Q: The target is a bacterial electron transfer flavoprotein small subunit: MHAVVCIKQVPDTTDVKIDRKTNTLIREGVPSIVNPFDIHAIEEALRLKDRFGGRVTVISMGPSQARESLKKAISYGVDEAILISDRAFAGADTLATSYVLAQTIRAIGDKEPVDLVLCGKQAIDGDTAQVGPGIATRLGISQLTYVVKIRSIDLEKKEIVVERQLEGGREVLRAELPALLTVVKELNTSRYQSLPSMIRAARYDPPVWDKDSFDRDPSLLGLKGSPTKVSKVYVPPPREKGGIIAGDPEDPEKTVAELVDKLLECKIIG

The starting nanobody, numbered sequentially along its chain, is: DVQLQASGGGSVQAGGSLRLSCVASQNLRRFPNVGWYRQVPGSQRERVALIANKIIIYAGSVEGRFTISRDNAKNSIYLQMNNLKPEDSAVYYCRAKNDNAYWGQGTQVTVSS

Backbone model:
Amino acid sequence: MHAVVCIKQVPDTTDVKIDRKTNTLIREGVPSIVNPFDIHAIEEALRLKDRFGGRVTVISMGPSQARESLKKAISYGVDEAILISDRAFAGADTLATSYVLAQTIRAIGDKEPVDLVLCGKQAIDGDTAQVGPGIATRLGISQLTYVVKIRSIDLEKKEIVVERQLEGGREVLRAELPALLTVVKELNTSRYQSLPSMIRAARYDPPVWDKDSFDRDPSLLGLKGSPTKVSKVYVPPPREKGGIIAGDPEDPEKTVAELVDKLLECKIIG
Amino acid sequence: DVQLQASGGGSVQAGGSLRLSCVASQNLRRFPNVGWYRQVPGSQRERVALIANKIIIYAGSVEGRFTISRDNAKNSIYLQMNNLKPEDSAVYYCRAKNDNAYWGQGTQVTVSS
């Protein structure tokens, strides 16, 4: 079993200082933490590894400071943690970030097939709320959102059954593997780091994948072969859904559910 | 345009089973989203089961008891309903959806205690 977890380093909003002269936030010197929703994604991947054996790979796109988040993932017992960093990725929006992460996951899967991709429901800074759906779309895999429980996984049949929590109640989803899960805090309680894993993390130097890391393998050129090498090119909405619905960017599963519902309801009359 | 013909409803004792069928007038493969909804008089129509591309979704109230399936070769959508309860009594509507949504005419399911 191979699980890939997408994590983000975010500012610790509990350690914010105010400039009393300007009444503005002082951002310099604010420590960074792993996005709390992503901790639950790491923990679930580790629980699956405990049950089925295999590997957990963590990836993060960000500046060199994101190494600390990757080392923290290693301290929980993650097998490998990869930093995706390049000046070309600076200022990437949600669509561009989803593209880079999807290409990274594809490259990882080319070497060792990926059964699951896990992401937190959202980042506390509000920037990554829709990255998971974008990754799933680009990989052509099912996305299962707001996951509060994994009921079953059958690696032989390539099947997963999860529960999700929506405003209207709980639903049970069955999908084919590989799949992407966006998870919420109710899914699990994170483990404490072990001393051996903390020692390993202290010595761990995450490999860095930059834009040139994809040049050596033509199957990875999705990033380089895309018209989106130009930072101004926007990827159009997925054609199978027919449009963009205004929704809550911090709640991408609710937005997807609203899209499905609206497509179903819009045609009742006509 | 597609027309959907729902059938298989009826009366059954609690704990019993029914199988609903929905036959499309043409090529069901064109509809990645197919599902079953139900409506009790005075209430809004609720989603019971849905196949959305490769994902199968059930309402929590029917999970483990109901199974949706589709047979594209027969242009048919099915709902196997086991261990029926009185609260499952409703008119059941099938739906096939692509850019447009198409509904069956409904079939009544009545479950007596």

A: All the structures and binding outcomes here come from prediction rather than measurement.

Q: The first round combines binder substitutions N53Y in CDR2 and N100F in CDR3. What happens?

A: Neither asparagine has a steady target contact. The pair is predicted to impair binding, so the starting design stays. The variant cannot be placed reliably on the target, and neither substitution can be blamed alone.

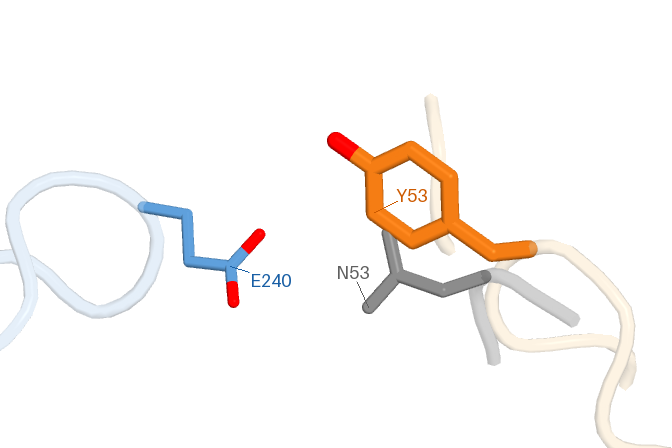
N53Y is overlaid on the earlier pose near target E240, with the old side chain gray, the new one orange and the target blue. These views use one predicted model apiece and draw its polar contacts as dashes; some don't hold up in repeat predictions, and the text doesn't count them.

Q: What about A52G in CDR2?

A: A52 makes no consistent contact. The variant is expected to be a stronger binder and becomes the best design so far. G52 has no steady partner either, but the pose shifts. Binder K54 gains a hydrogen bond to the backbone of target G140, plus packing and a backbone hydrogen bond with E176, while binder I55 loses contact with target S142. Glycine's flexibility may let CDR2 settle further along the target strand.

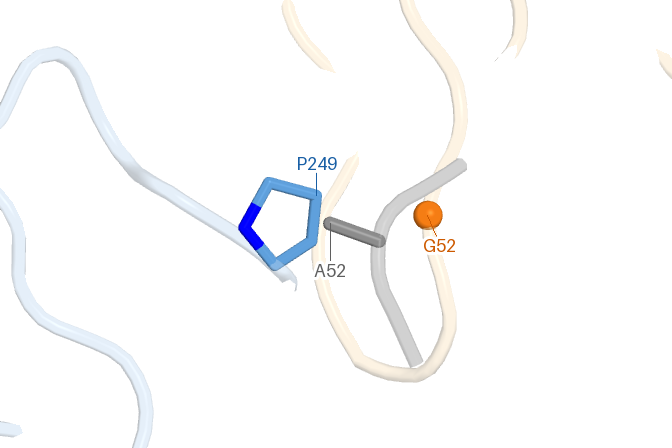
A52G is shown near target P249.

Q: How does I55K, also in CDR2, fare?

A: I55 rests against target L144, L173 and A175. With lysine, the modelled interface deteriorates sharply, so isoleucine stays. No dependable pose emerges; burying a charge in that hydrophobic patch is probably costly.

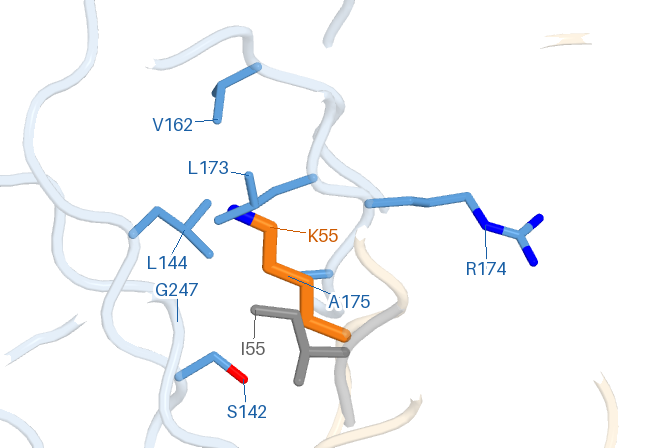
I55K is overlaid on the earlier pose beside target L144, L173 and A175.

Q: And I55V?

A: Replacing the isoleucine on that same patch leaves predicted binding about level, and valine is not adopted. In a shifted pose it keeps target L173 and A175 but loses L144, suggesting that a smaller hydrophobic group suffices.

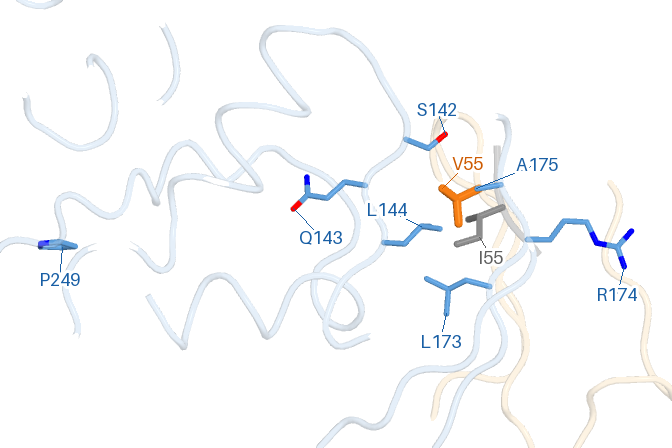
I55V is shown with target L144, L173 and A175.

Q: What does I56V do next door?

A: I56 forms a backbone-to-backbone hydrogen bond with target R174. The substitution is computed to be neutral and is set aside. The pose moves but the bond persists, plausibly because it needs no particular side chain.

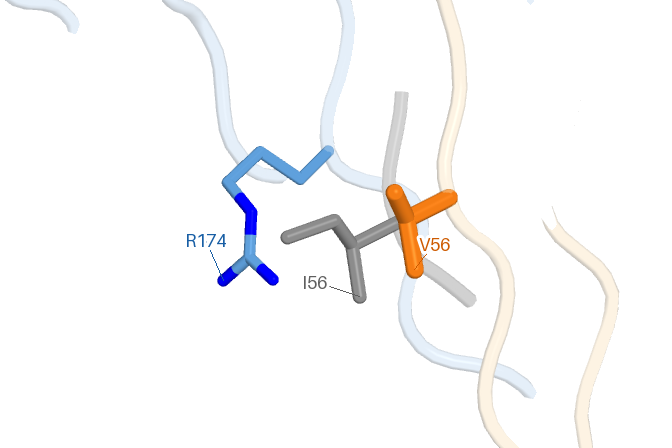
I56V is shown beside target R174.

Q: Suppose I57T and Y58M come together in CDR2?

A: I57 lies against target E171 and L173, while Y58 pairs its backbone with that of target V172. Together they are expected neither to help nor to hurt, and neither is kept. Both new residues retain those contacts. As the pose shifts, binder K54 loses target E176, and binder I55 trades target A175 for S142. Threonine's branched shape may stand in for isoleucine, though the two substitutions could mask each other's effects.

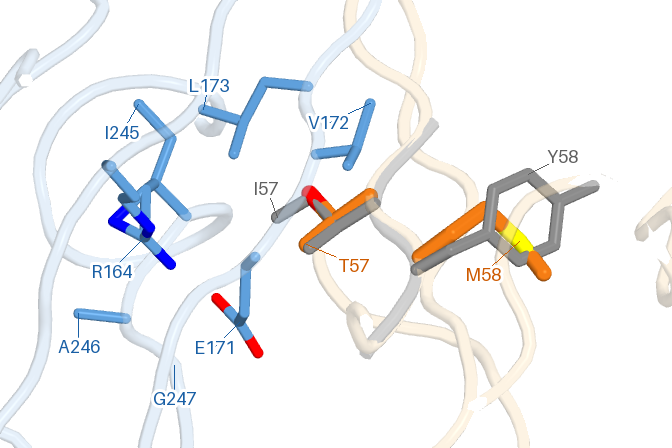
I57T and Y58M are shown with target E171, V172 and L173.

Q: What comes of K54S?

A: K54 hydrogen-bonds to the backbones of target G140 and E176 and leans against E176. The variant is expected to be a much weaker binder, so lysine remains. With serine there is no reliable placement, perhaps because it lacks the reach and positive charge suited to this spot.

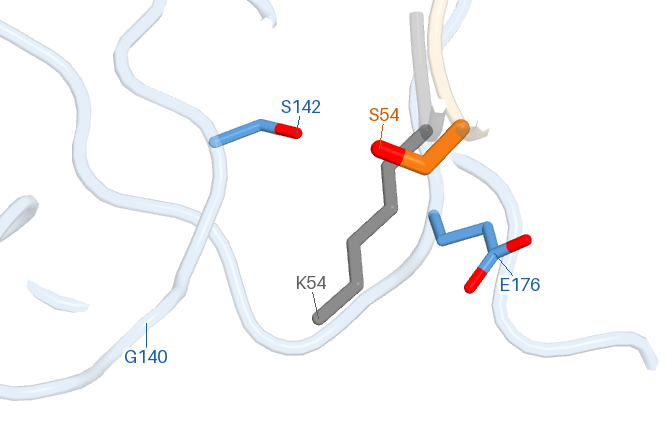
K54S is overlaid on the earlier pose near target G140, S142 and E176.

Q: And I57A?

A: I57 touches target E171 and L173. Alanine is computed to be unfavorable and is dropped. In the altered pose it reaches only L173, so it probably covers too little of the surface.

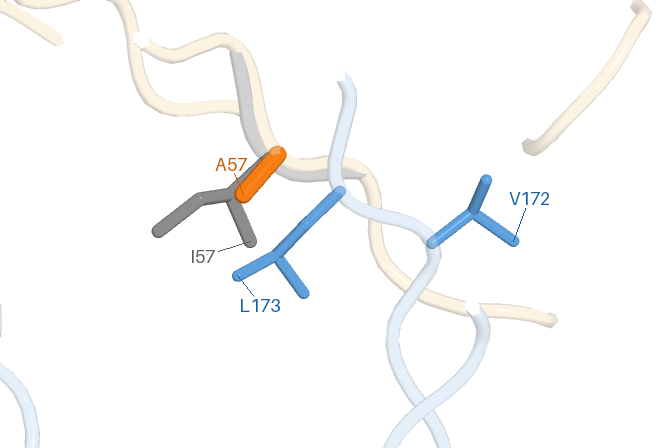
I57A is shown near target V172 and L173, with the old binder overlaid on the new pose.

Q: How about N53R?

A: In the best design so far, N53 only grazes target E176. Arginine is predicted to improve binding and is carried forward with G52. The pose shifts, yet R53 also just brushes E176. Attraction between opposite charges may contribute, but the contacts do not explain the gain.

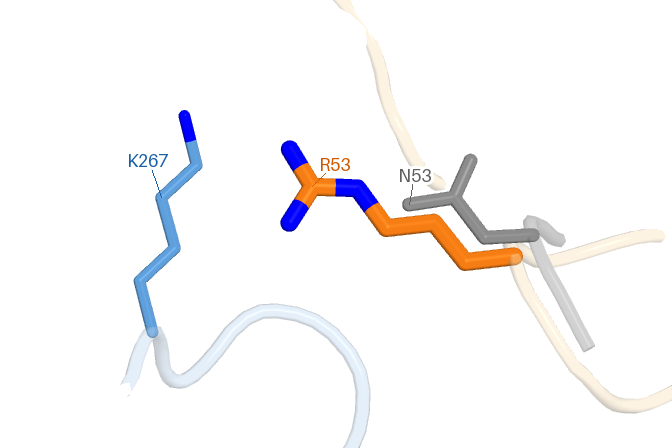
N53R is shown near target K267, with the old binder overlaid on the new pose.

Q: What happens with K54R?

A: K54 still engages target G140 and E176. The modelled interface holds steady, and lysine is retained. Arginine reproduces the same contacts, which, given the serine result, suggests a preference for a long, positive side chain.

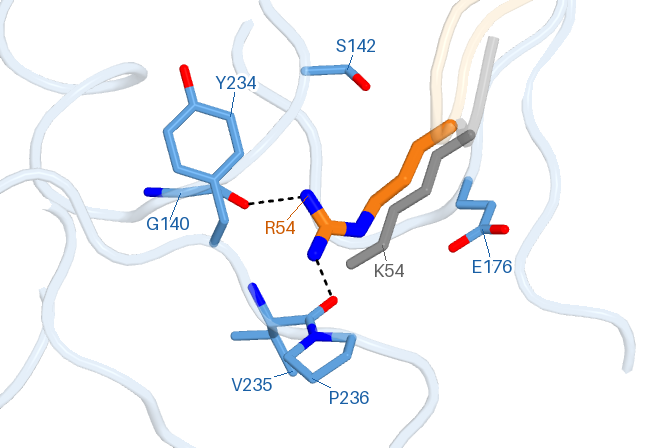
K54R is shown near target G140, S142 and E176, with the old binder overlaid on the new pose.

Q: What does a round with Y58T give?

A: Y58 meets target V172 through a backbone hydrogen bond. Threonine is expected to help and joins the best design so far. The same bond survives in a shifted pose, so no new contact accounts for the result. Threonine favors extended strands and may steady the backbone pairing.

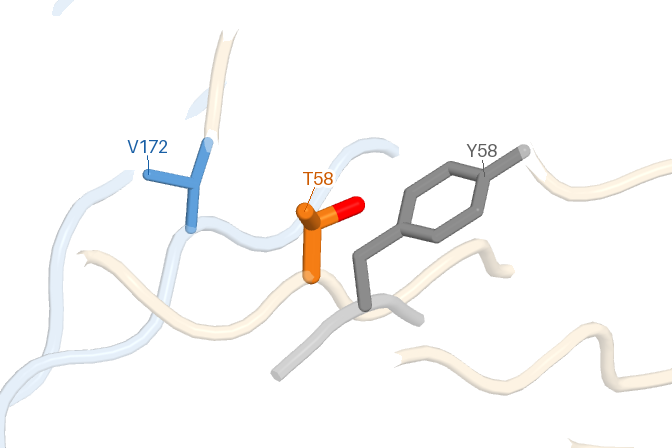
Y58T is shown beside target V172.

Q: What about N33E in CDR1 together with R95E in CDR3?

A: Both original residues make only glancing contact with target E250. The modelled interface improves, and both substitutions are kept. The pose adjusts, with neither glutamate holding a steady contact. A changed charge balance might favor that pose, but the reason is unclear, and neither can be credited alone.

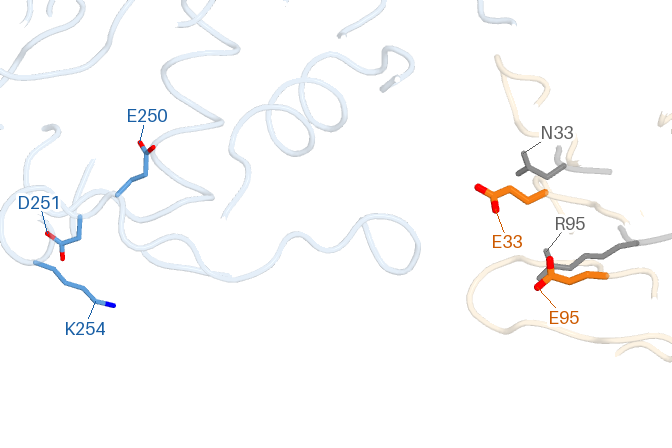
R95E and N33E are shown with target E250, D251 and K254.

Q: How does I57Y fare?

A: I57 still sits against target E171 and L173. Tyrosine is predicted to impair binding greatly and is rejected. It touches target R164 and L173 and hydrogen-bonds to E265, but the pose shifts: binder K54 loses target E176, and binder I55 exchanges target A175 for S142. Similar losses accompany I57T with Y58M at no evident cost, so the ring's bulk may be the larger problem.

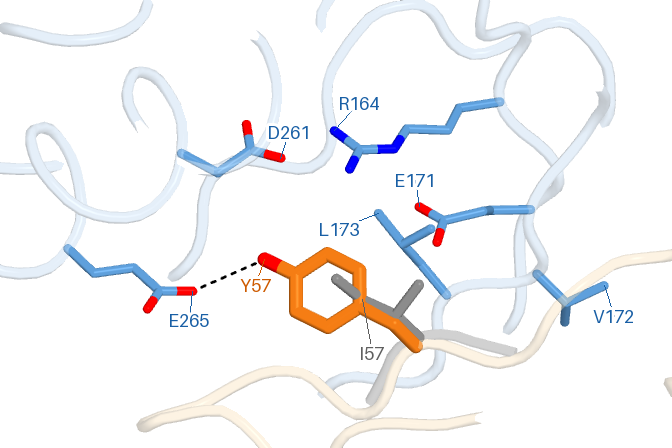
I57Y is shown near target R164, E171, L173 and E265, with the old binder overlaid on the new pose.

Q: And I56V, now in this background?

A: I56 still pairs with the backbone of target R174. Predicted binding is essentially unchanged, and isoleucine stays. Valine keeps the bond, again suggesting that the backbone does the work.

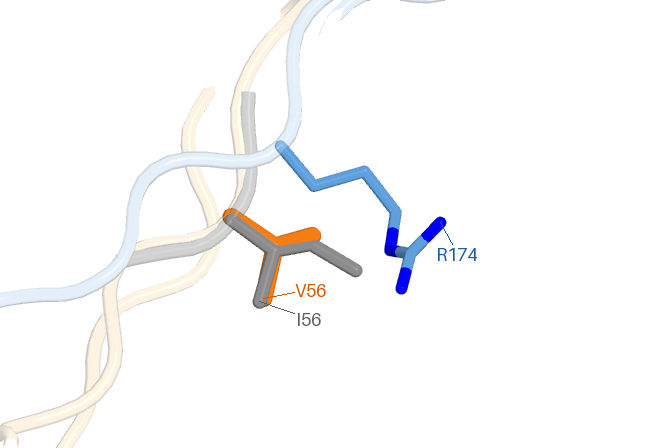
I56V is shown beside target R174, with the old binder overlaid on the new pose.

Q: What does D99E in CDR3 do?

A: D99 has no lasting target contact. The substitution is expected to make little difference and is not kept. Although the pose moves, E99 finds no steady partner either, as seems reasonable for a conservative change outside the interface.

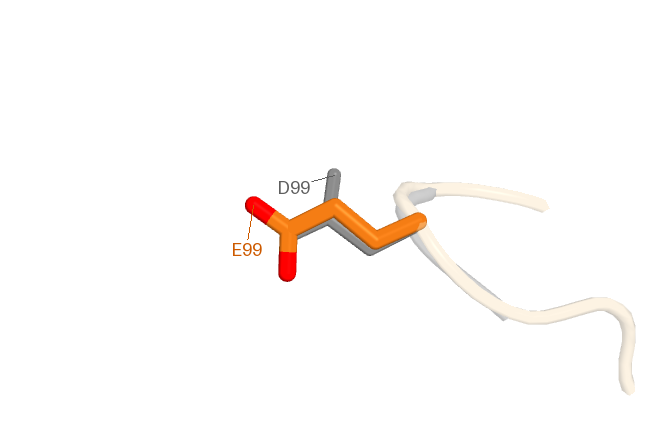
D99E is shown with the old binder overlaid on the new pose and no target residue near enough to draw.

Q: And I55L?

A: I55 nestles against target L144, L173 and A175. Leucine is computed to be about equally favorable, so isoleucine remains. Like valine, it keeps L173 and A175 without L144. Hydrophobic character seems to matter more here than exact shape.

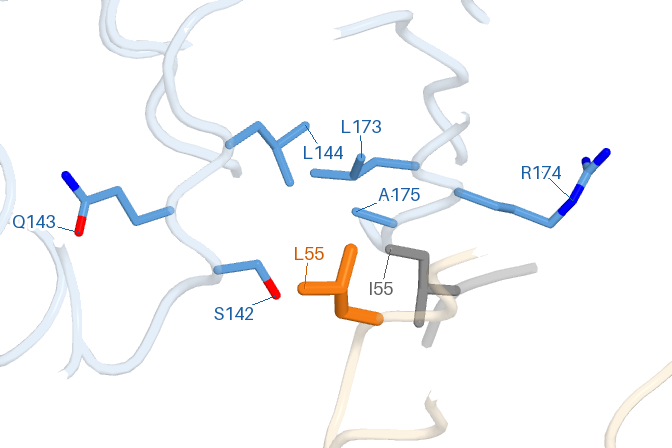
I55L is shown with target L144, L173 and A175.

Q: Which design is best overall?

A: The one carrying N33E, A52G, N53R, Y58T and R95E. It has a confidently modelled interface and is expected to be a far stronger binder than the start. Its sequence is: DVQLQASGGGSVQAGGSLRLSCVASQNLRRFPEVGWYRQVPGSQRERVALIGRKIIITAGSVEGRFTISRDNAKNSIYLQMNNLKPEDSAVYYCEAKNDNAYWGQGTQVTVSS

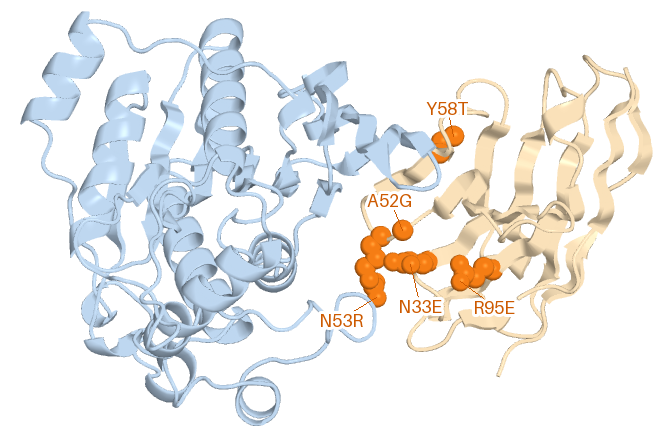
The final complex is shown with the target pale blue, the binder pale orange and the side chains that differ from the start as orange spheres.

Q: What does this target want from a binder?

A: The predictions favor a binder strand running along target residues 170 to 176. Binder K54, I56, T58 and G60 form backbone hydrogen bonds with target E176, R174, V172 and R170, respectively. Binder framework residues R47 and E63 add salt bridges to target E171 and R151, although R47 also lies near the like-charged target R164; no round tests these framework positions.

On the binder, the predictions favor a long, positive side chain at 54, an aliphatic one at 55 for the hydrophobic patch, and a medium-sized, branched one at 57. Position 56 accepts isoleucine or valine. They also favor glycine at 52, arginine at 53, threonine at 58 and the glutamate pair at 33 and 95, none of which adds a steady contact of its own. They argue against serine at 54, lysine at 55, alanine or tyrosine at 57, and the combination of N53Y with N100F.